Substitutions in an antibody Fv modelled against a DUF6457 protein

The target was a DUF6457 domain-containing protein from Actinomycetota.

Target sequence: MDNWIDELARSLGEVPLTSAEMSRLLDAAGDVAHRVERKMTPLSTFVIGCAVGRTLAGGVERTEALNDALGRLEALLPPATPDNT

Starting Fv, numbered sequentially along each chain: VH: DVQLQESGPSLVKPSQTLSLTCSVTGDSITNDLWSWIRKFPGNRLEYMGYVFSEENEYYNPSLKSRISITRDTSKNQYYLDLNSVTTEDTATYYCANYSGSYWGQGTLVTVSA VL: DIVLTQSPATLSVTPGNSVSLSCRASQSVRFKLHWYQQKSHESPRLLIKYVDILASGIPSRFSGSGSGTDFTLSINSVETEDFGMYFCQQKYGGSITFGGGTKLEIK

Modelled complex:
């Protein structure tokens, strides 16, 4: 499969995203785009990546670290705006 | 090493305000979101709400007119205020962080005349 | 507004046997379903987060599965310390609710 994101991960020395990690990141990205605004999506995923990287350095498994960070993002999301779809 | 401890009255009269304190040690309360959960007689759990900051809070809609969750970062404590209690508010009250990784031991509050 | 229905209400099991506990949501909660254990006189303990991720320190005999509206907690080879209450919890769409619980007891 020609998956650009897997190739990017390998080139940076990272393990490619699992299906679960990808699905959960895309779900969070959709929530940010819908409930905040679309341009905040890449900014949010960068901040999430920094938090995950710090947690990995403490020995936590990547998927667990990702779910914990995304859980905090979820708690801070504003309510959906009816006209902001 | 993070520890949470509930404190407050064990008996409150109907129509009064139930006020509880959660003391947090081992981490700053600015580093997480902090919750109150209660367990009724009969083993039913209810999520009451959480606080991160004055502008980032969640309250269960069934309690929204009566509940306030606040924090004091200088004391590393956060609080539950539940107004106009009735006997139906009799429960064991727990403080916990948002993810559910850390819980207090719980405190039984009885609402009785 | 999302109701979580757990079944059975009580499950009797002989230690060493395996069990499955059901949690059904009134509408999809996608993957945002968590499981807690509560033993007598103890605080709730997070077992599984996001359907199938074991919380720190939880034995591998616990596992979770499901998606959307139907979720299962499985305990392979139940041990005597596993008896107690089990609750599912959802954190979807700005709503946080618990199921009514399943009591796991010795047969």
């Amino acid at each position: 499969m020609d998956n650009w994101i897997d190739e990017l991960a390998r080139s940076l020395g990272e393990v490619p995203l699992t299906s679960a990690e990808m699905s959960r990141l895309l779900d969070a990205a959709g929530d940010v785009a819908h409930r905040v605004e679309r341009k905040m999506t890449p900014l949010s995923t960068f901040v999430i990546g920094c938090a995950v990287g710090r947690t990995l350095a403490g020995g936590v498994e990547r998927t667990e670290a990702l779910n914990d960070a995304l859980g905090r993002l979820e708690a801070l999301l504003p309510p959906a705006t009816p006209d902001n779809t | 090493d993070v520890q949470l401890q509930e404190s407050g009255p064990s008996l409150v009269k109907p129509s009064q305000t139930l006020s509880l304190t959660c003391s947090v040690t081992g981490d700053s309360i600015t580093n997480d979101l902090w919750s109150w959960i209660r367990k009724f007689p009969g083993n039913r759990l209810e999520y009451m709400g959480y606080v991160f900051s004055e502008e980032n809070e969640y309250y269960n809609p069934s309690l929204k007119s009566r509940i306030s969750i606040t924090r004091d970062t200088s004391k590393n404590q956060y609080y539950l205020d539940l107004n106009s209690v009735t006997t139906e508010d009799t429960a064991t009250y727990y403080c916990a962080n948002y993810s559910g990784s850390y819980w207090g031991q719980g405190t039984l509050v009885t609402v009785s005349a | 507004d999302i109701v979580l229905t757990q079944s059975p209400a009580t499950l009797s099991v002989t230690p060493g046997n395996s069990v499955s506990l059901s949690c059904r949501a009134s509408q999809s909660v996608r993957f945002k379903l968590h499981w807690y254990q509560q033993k007598s006189h103890e605080s709730p303990r997070l077992l599984i987060k996001y359907v199938d991720i074991l919380a720190s320190g939880i034995p591998s005999r616990f596992s979770g599965s499901g998606s959307g509206t139907d979720f299962t907690l499985s305990i392979n080879s139940v041990e005597t310390e596993d008896f107690g209450m089990y609750f599912c919890q959802q954190k979807y769409g700005g709503s946080i609710t618990f199921g009514g619980g399943t009591k796991l007891e010795i047969k």

All structures and binding changes here were computed predictions, not measurements.

Round 1 tested VL Ser56Leu in CDR-L2. The starting design had no reliable placement on the target, so the serine had no assignable contacts. I called the substitution a loser for predicted binding. The placement remained uncertain, leaving no structural explanation.

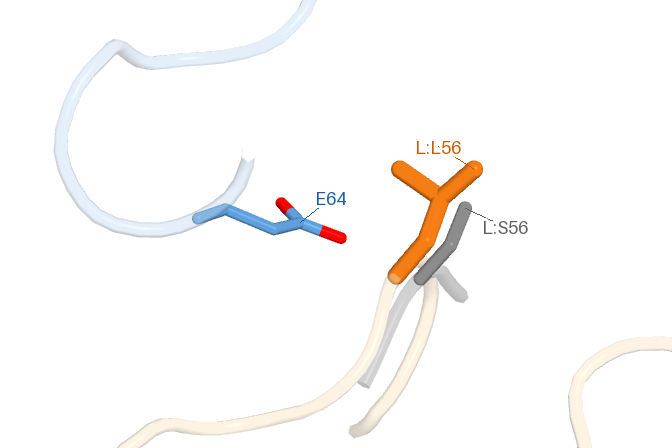
VL Ser56Leu near target Glu64, with the old side chain in gray, the new one in orange and target residues in blue. In every panel, a dashed line is a polar contact in that particular model; only those that persist from model to model count as bonds in the text.

Round 2 tried VH Phe52Trp in CDR-H2, where the old residue's partners were also unknown. It was likely a setback for modelled binding. The larger ring did not settle the Fv onto the target.

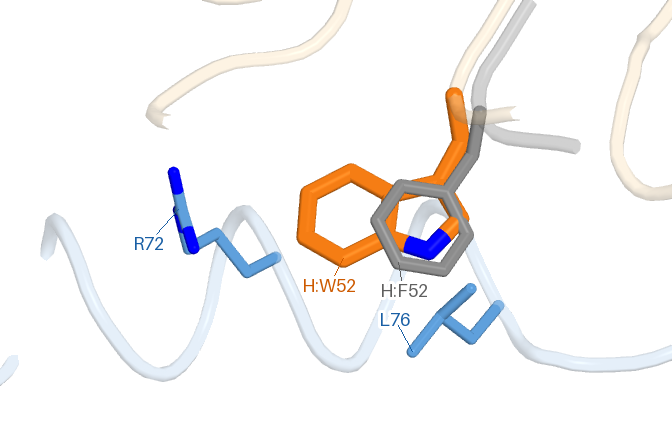
VH Phe52Trp with target Arg72 and Leu76.

Round 3 made VL Arg30Tyr in CDR-L1, again with no contacts to go on. Predicted binding diminished. The substitution removed a positive charge, but the model was too uncertain to show whether that mattered.

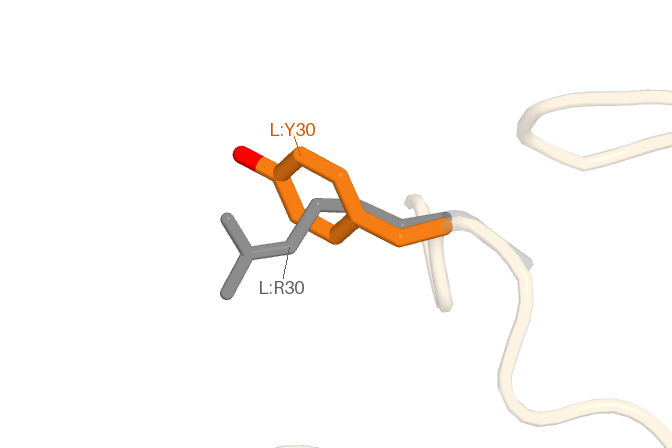
VL Arg30Tyr, with the old binder laid onto the new pose and no target residue close enough to draw.

Round 4 introduced VL Tyr50Ser in CDR-L2, replacing a ring with no established partner. The modelled complex appeared less stable than the current lead, still the starting design. No dependable pose emerged to explain it.

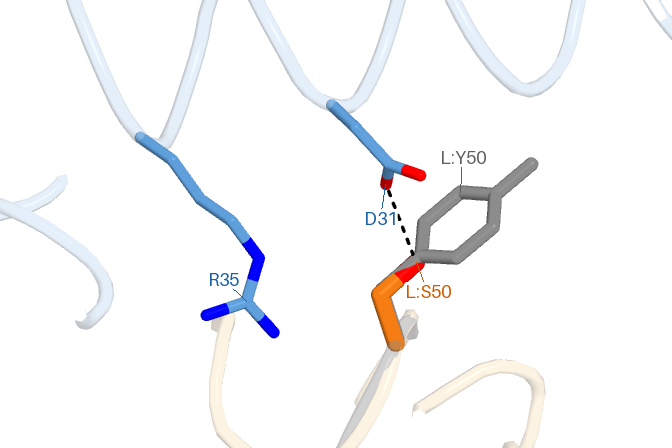
VL Tyr50Ser with target Asp31 and Arg35, the old binder laid onto the new pose.

Round 5 tested VL Gly94Asn in CDR-L3, where the glycine likewise had no known contacts. I called it a winner for predicted binding, and it became the current lead. The Fv now had a credible placement, although the asparagine only grazed target Ala80, too little contact to explain the gain.

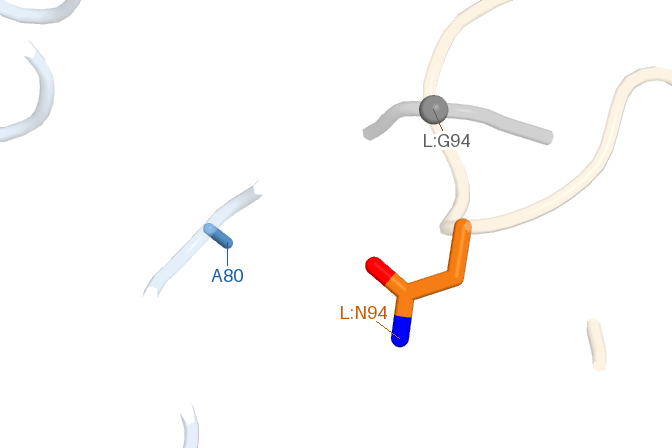
VL Gly94Asn with target Ala80.

Round 6 tried VL Phe31Gln in CDR-L1, where the ring lay against target Arg24. This was likely a setback for computed binding. The pose became uncertain again, suggesting that a flexible, polar amide could not replace the flat surface the ring offered the arginine.

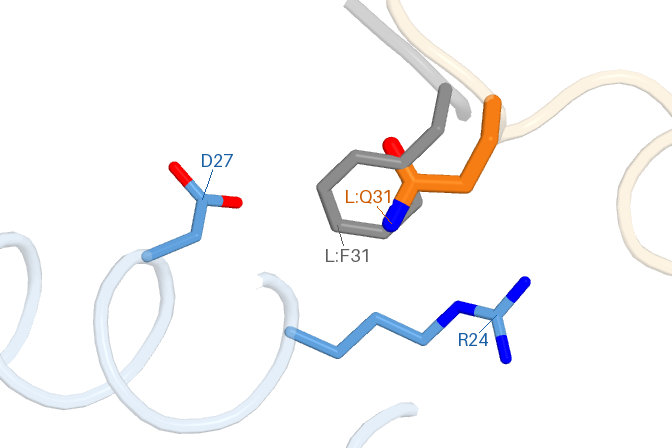
VL Phe31Gln with target Arg24 and Asp27.

Round 7 made VL Gly93Asn in CDR-L3, at a position with no consistent target contact. Predicted binding was enhanced, and the substitution joined the current lead. The asparagine hydrogen-bonded to target Arg35 and, through a backbone bond, to Glu74. VL Asn94 also gained a hydrogen bond to Arg35 and rested against Pro79, while VL Tyr50 formed a backbone hydrogen bond with target Arg24. The added amide probably helped seat the loop against this polar patch.

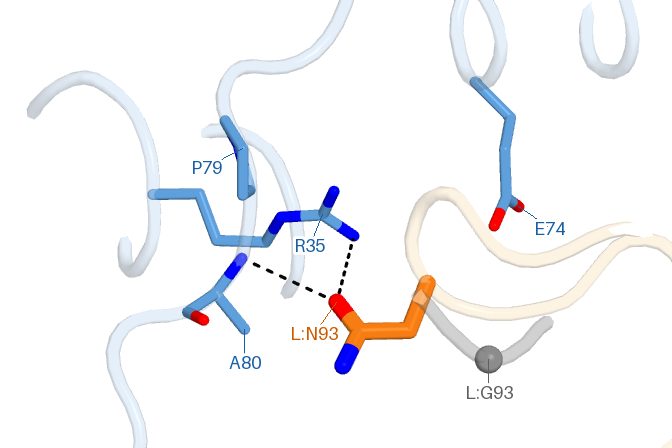
VL Gly93Asn with target Arg35, Glu74, Pro79 and Ala80, the old binder laid onto the new pose.

Round 8 introduced VL Lys32Phe in CDR-L1. The lysine formed salt bridges with target Asp27, Asp31 and Glu74, and also lay along Glu74. Carrying the phenylalanine, the modelled complex appeared more stable, and this became the current lead. The ring settled on target Gly71 and Glu74. VL Phe31 gained contact with target Asn67 and Leu70, and VL Tyr50 with Asp68, while VH Asn31, Tyr50 and Phe52 lost their respective contacts with target Arg72, Ala75 and Leu76. Glycine leaves a flat opening on a helix, and covering it with a ring may have been worth more than salt bridges that compete with water.

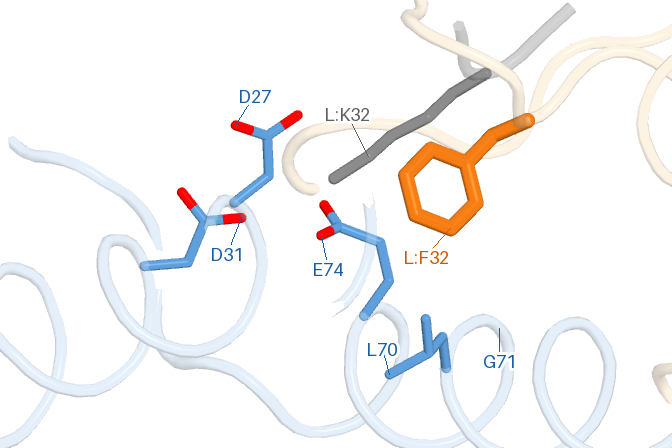
VL Lys32Phe with target Asp27, Asp31, Leu70, Gly71 and Glu74.

Round 9 tested VL Tyr50Arg. The tyrosine now lay across target Asn67, Asp68 and Gly71 and hydrogen-bonded to the Asn67 backbone. I called this a heavy loser for predicted binding. The Fv no longer had a reliable placement, even though arginine might have paired with Asp68. Together with the earlier serine result, this suggested that the site needed the broad, rigid ring.

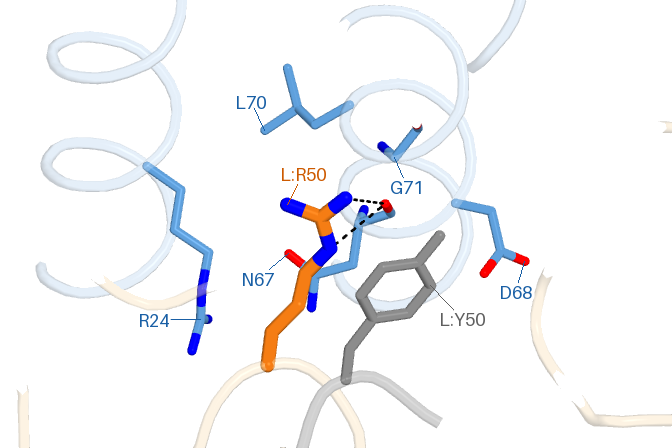
VL Tyr50Arg with target Arg24, Asn67, Asp68, Leu70 and Gly71.

Round 10 tried VH Leu33Thr in CDR-H1, where the leucine rested on target Arg72. It was likely a large setback for modelled binding. Threonine made no lasting contact, and VH Asn56 left target Leu76, although VL Asn93 picked up a hydrogen bond to target Arg35. The shorter, more polar side chain probably could not cover the hydrocarbon stem of Arg72.

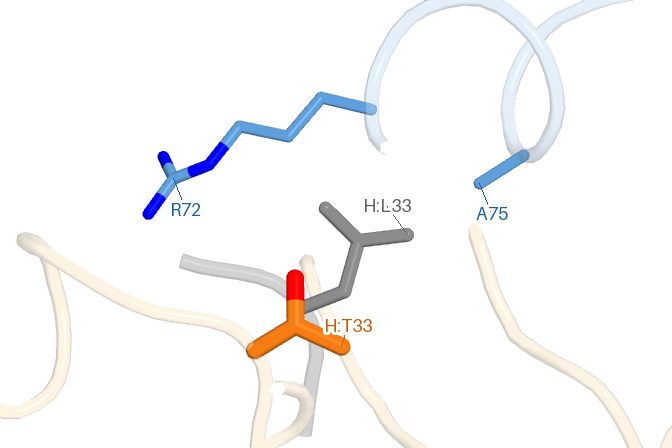
VH Leu33Thr with target Arg72 and Ala75.

Round 11 made VL Phe31Leu, replacing a ring that now touched target Arg24, Asn67 and Leu70. Predicted binding diminished. Leucine kept only Arg24, so hydrophobic character alone seemed insufficient without the reach to span both helices.

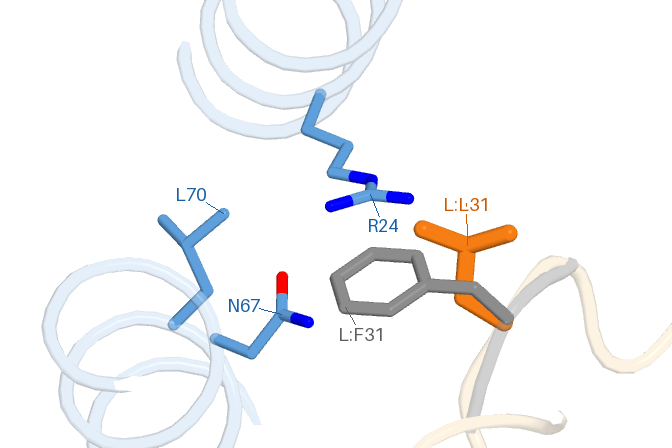
VL Phe31Leu with target Arg24, Asn67 and Leu70.

Round 12 introduced the reversion VL Asn94Gly. The asparagine hydrogen-bonded to target Arg35 and the Leu77 backbone and lay against Pro79. The modelled complex appeared about as stable as the current lead, which kept its asparagine. Glycine merely brushed target Arg35, Glu74 and Pro79. VL Asn93 gained a hydrogen bond to the target Ala80 backbone, and VH Asn56 lost contact with Leu76. The asparagine that helped in round 5 had perhaps become dispensable once other residues held the pose.

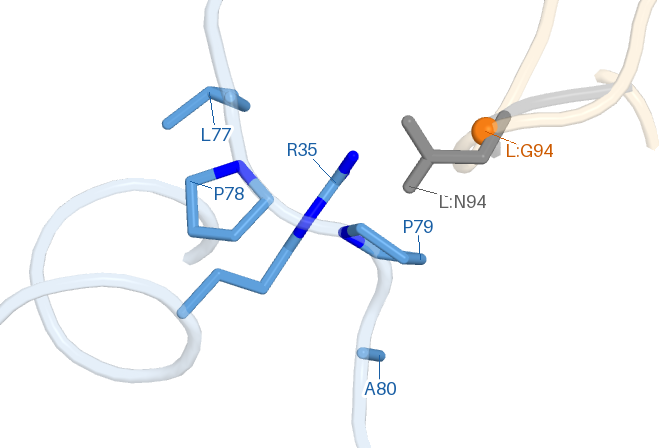
VL Asn94Gly with target Arg35 and Leu77 through Ala80.

Round 13 tested VH Glu55Gly in CDR-H2, where the glutamate had no stable partner on the target. I called it neutral for predicted binding, and it was not retained. Glycine found no partner either, as expected outside the interface, and VH Asn56 again lost target Leu76 at little apparent cost.

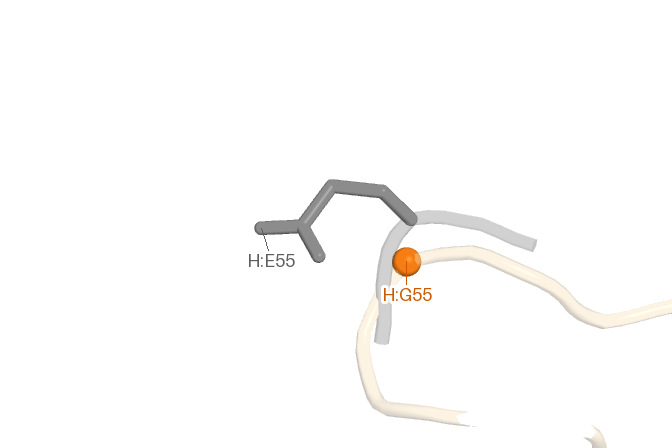
VH Glu55Gly, with no target residue close enough to draw.

Round 14 tried VL Tyr92Gly in CDR-L3, where the ring lay on target Glu74. This was likely a setback for computed binding. Glycine scarcely reached Glu74. VL Arg30 left target Asp27 for a salt bridge with Glu74, which brought it near the like charge of Arg35, while VH Phe52 regained target Leu76. The lost ring contact and the possible repulsion could both have contributed.

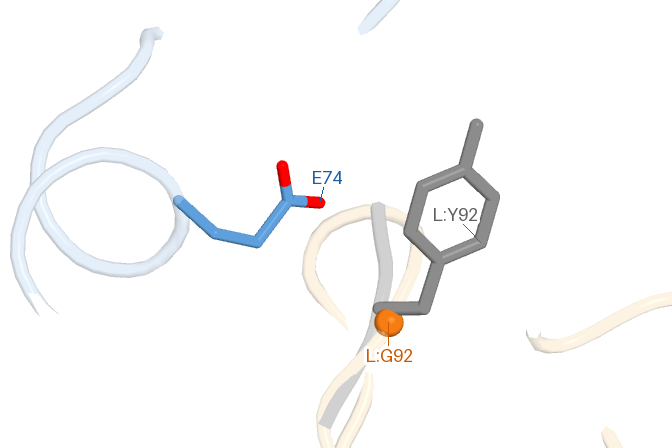
VL Tyr92Gly with target Glu74.

Round 15 made VL Lys91Glu in CDR-L3, where the lysine only skimmed target Glu74. Predicted binding diminished. The glutamate lightly touched target Gly71 and Glu74, VL Asn94 lost its hydrogen bond to target Arg35, and VL Asn93 gained one to the Ala80 backbone. A negative charge was probably unwelcome so close to Glu74.

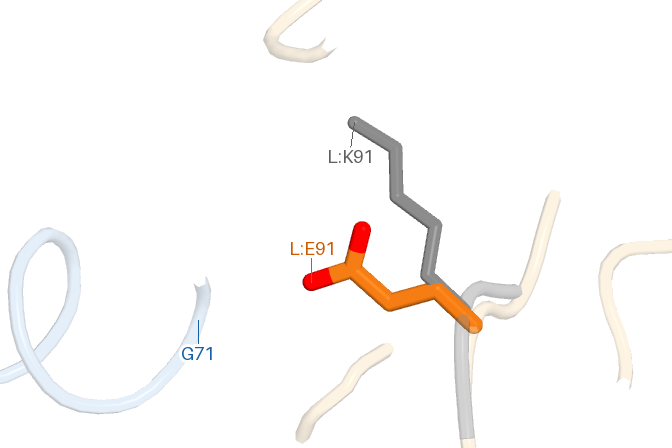
VL Lys91Glu with target Gly71.

Round 16 introduced VL Tyr92Phe, again changing the ring that rested on target Glu74. The modelled complex appeared more stable than the current lead, and the substitution was kept. Phenylalanine made the same contact, so the contacts did not explain the gain. Taken with the glycine result, it suggested that the ring was useful and the hydroxyl unnecessary.

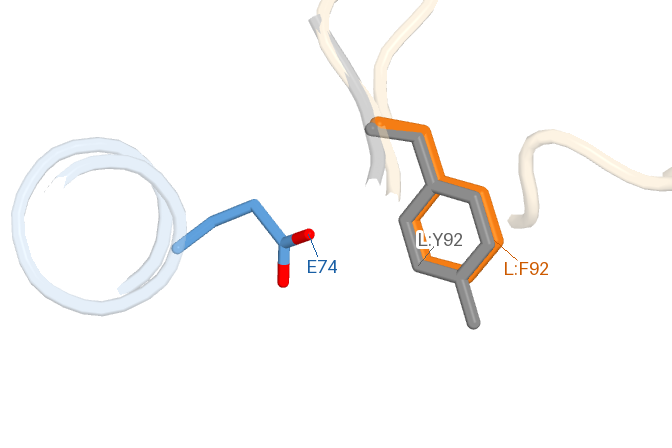
VL Tyr92Phe with target Glu74.

The best design carried VL Lys32Phe/Tyr92Phe/Gly93Asn/Gly94Asn with VH unchanged. Its predicted binding was far better than that of the starting design, and its interface was modelled with confidence.

Final Fv: VH: DVQLQESGPSLVKPSQTLSLTCSVTGDSITNDLWSWIRKFPGNRLEYMGYVFSEENEYYNPSLKSRISITRDTSKNQYYLDLNSVTTEDTATYYCANYSGSYWGQGTLVTVSA VL: DIVLTQSPATLSVTPGNSVSLSCRASQSVRFFLHWYQQKSHESPRLLIKYVDILASGIPSRFSGSGSGTDFTLSINSVETEDFGMYFCQQKFNNSITFGGGTKLEIK

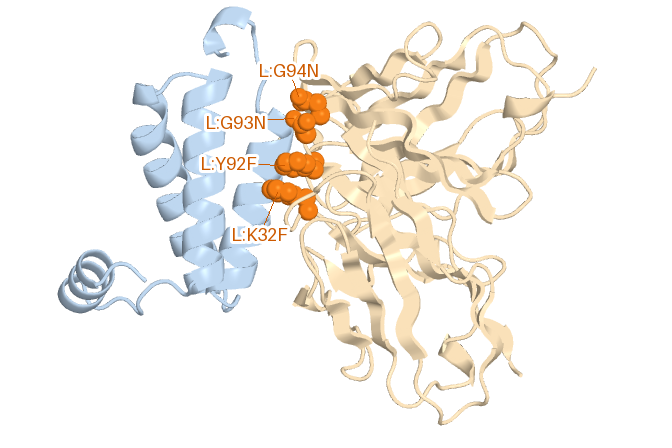
The final complex, with the target in pale blue, the binder in pale orange and side chains that differ from the start as orange spheres.

The predictions favored a binder that laid aromatic rings along the target helix spanning Glu64 to Leu76. These were VL Phe31 bridging target Arg24, Asn67 and Leu70, VL Tyr50 over Asn67, Asp68 and Gly71, VL Phe32 on Gly71 and Glu74, and VL Phe92 on Glu74. They also favored a hydrophobic side chain such as VH Leu33 against target Arg72. Asparagine at VL 93 added useful hydrogen bonding near target Glu74, while VL Asn94, bonded to Arg35 and the Leu77 backbone, became optional.

Around this core, salt bridges joined VL Arg30 to target Asp31, VL Lys49 to Glu64 and Asp68, and VH Asp32 to Arg72, while VH Tyr50 and Tyr98 met target Ala75, though most of these positions went untested. The predictions argued against smaller or charged replacements for the VL rings, a short polar residue at VH 33 and an acid at VL 91. Although much of this target surface was acidic, they preferred a ring to a positive charge at both VL 32 and VL 50.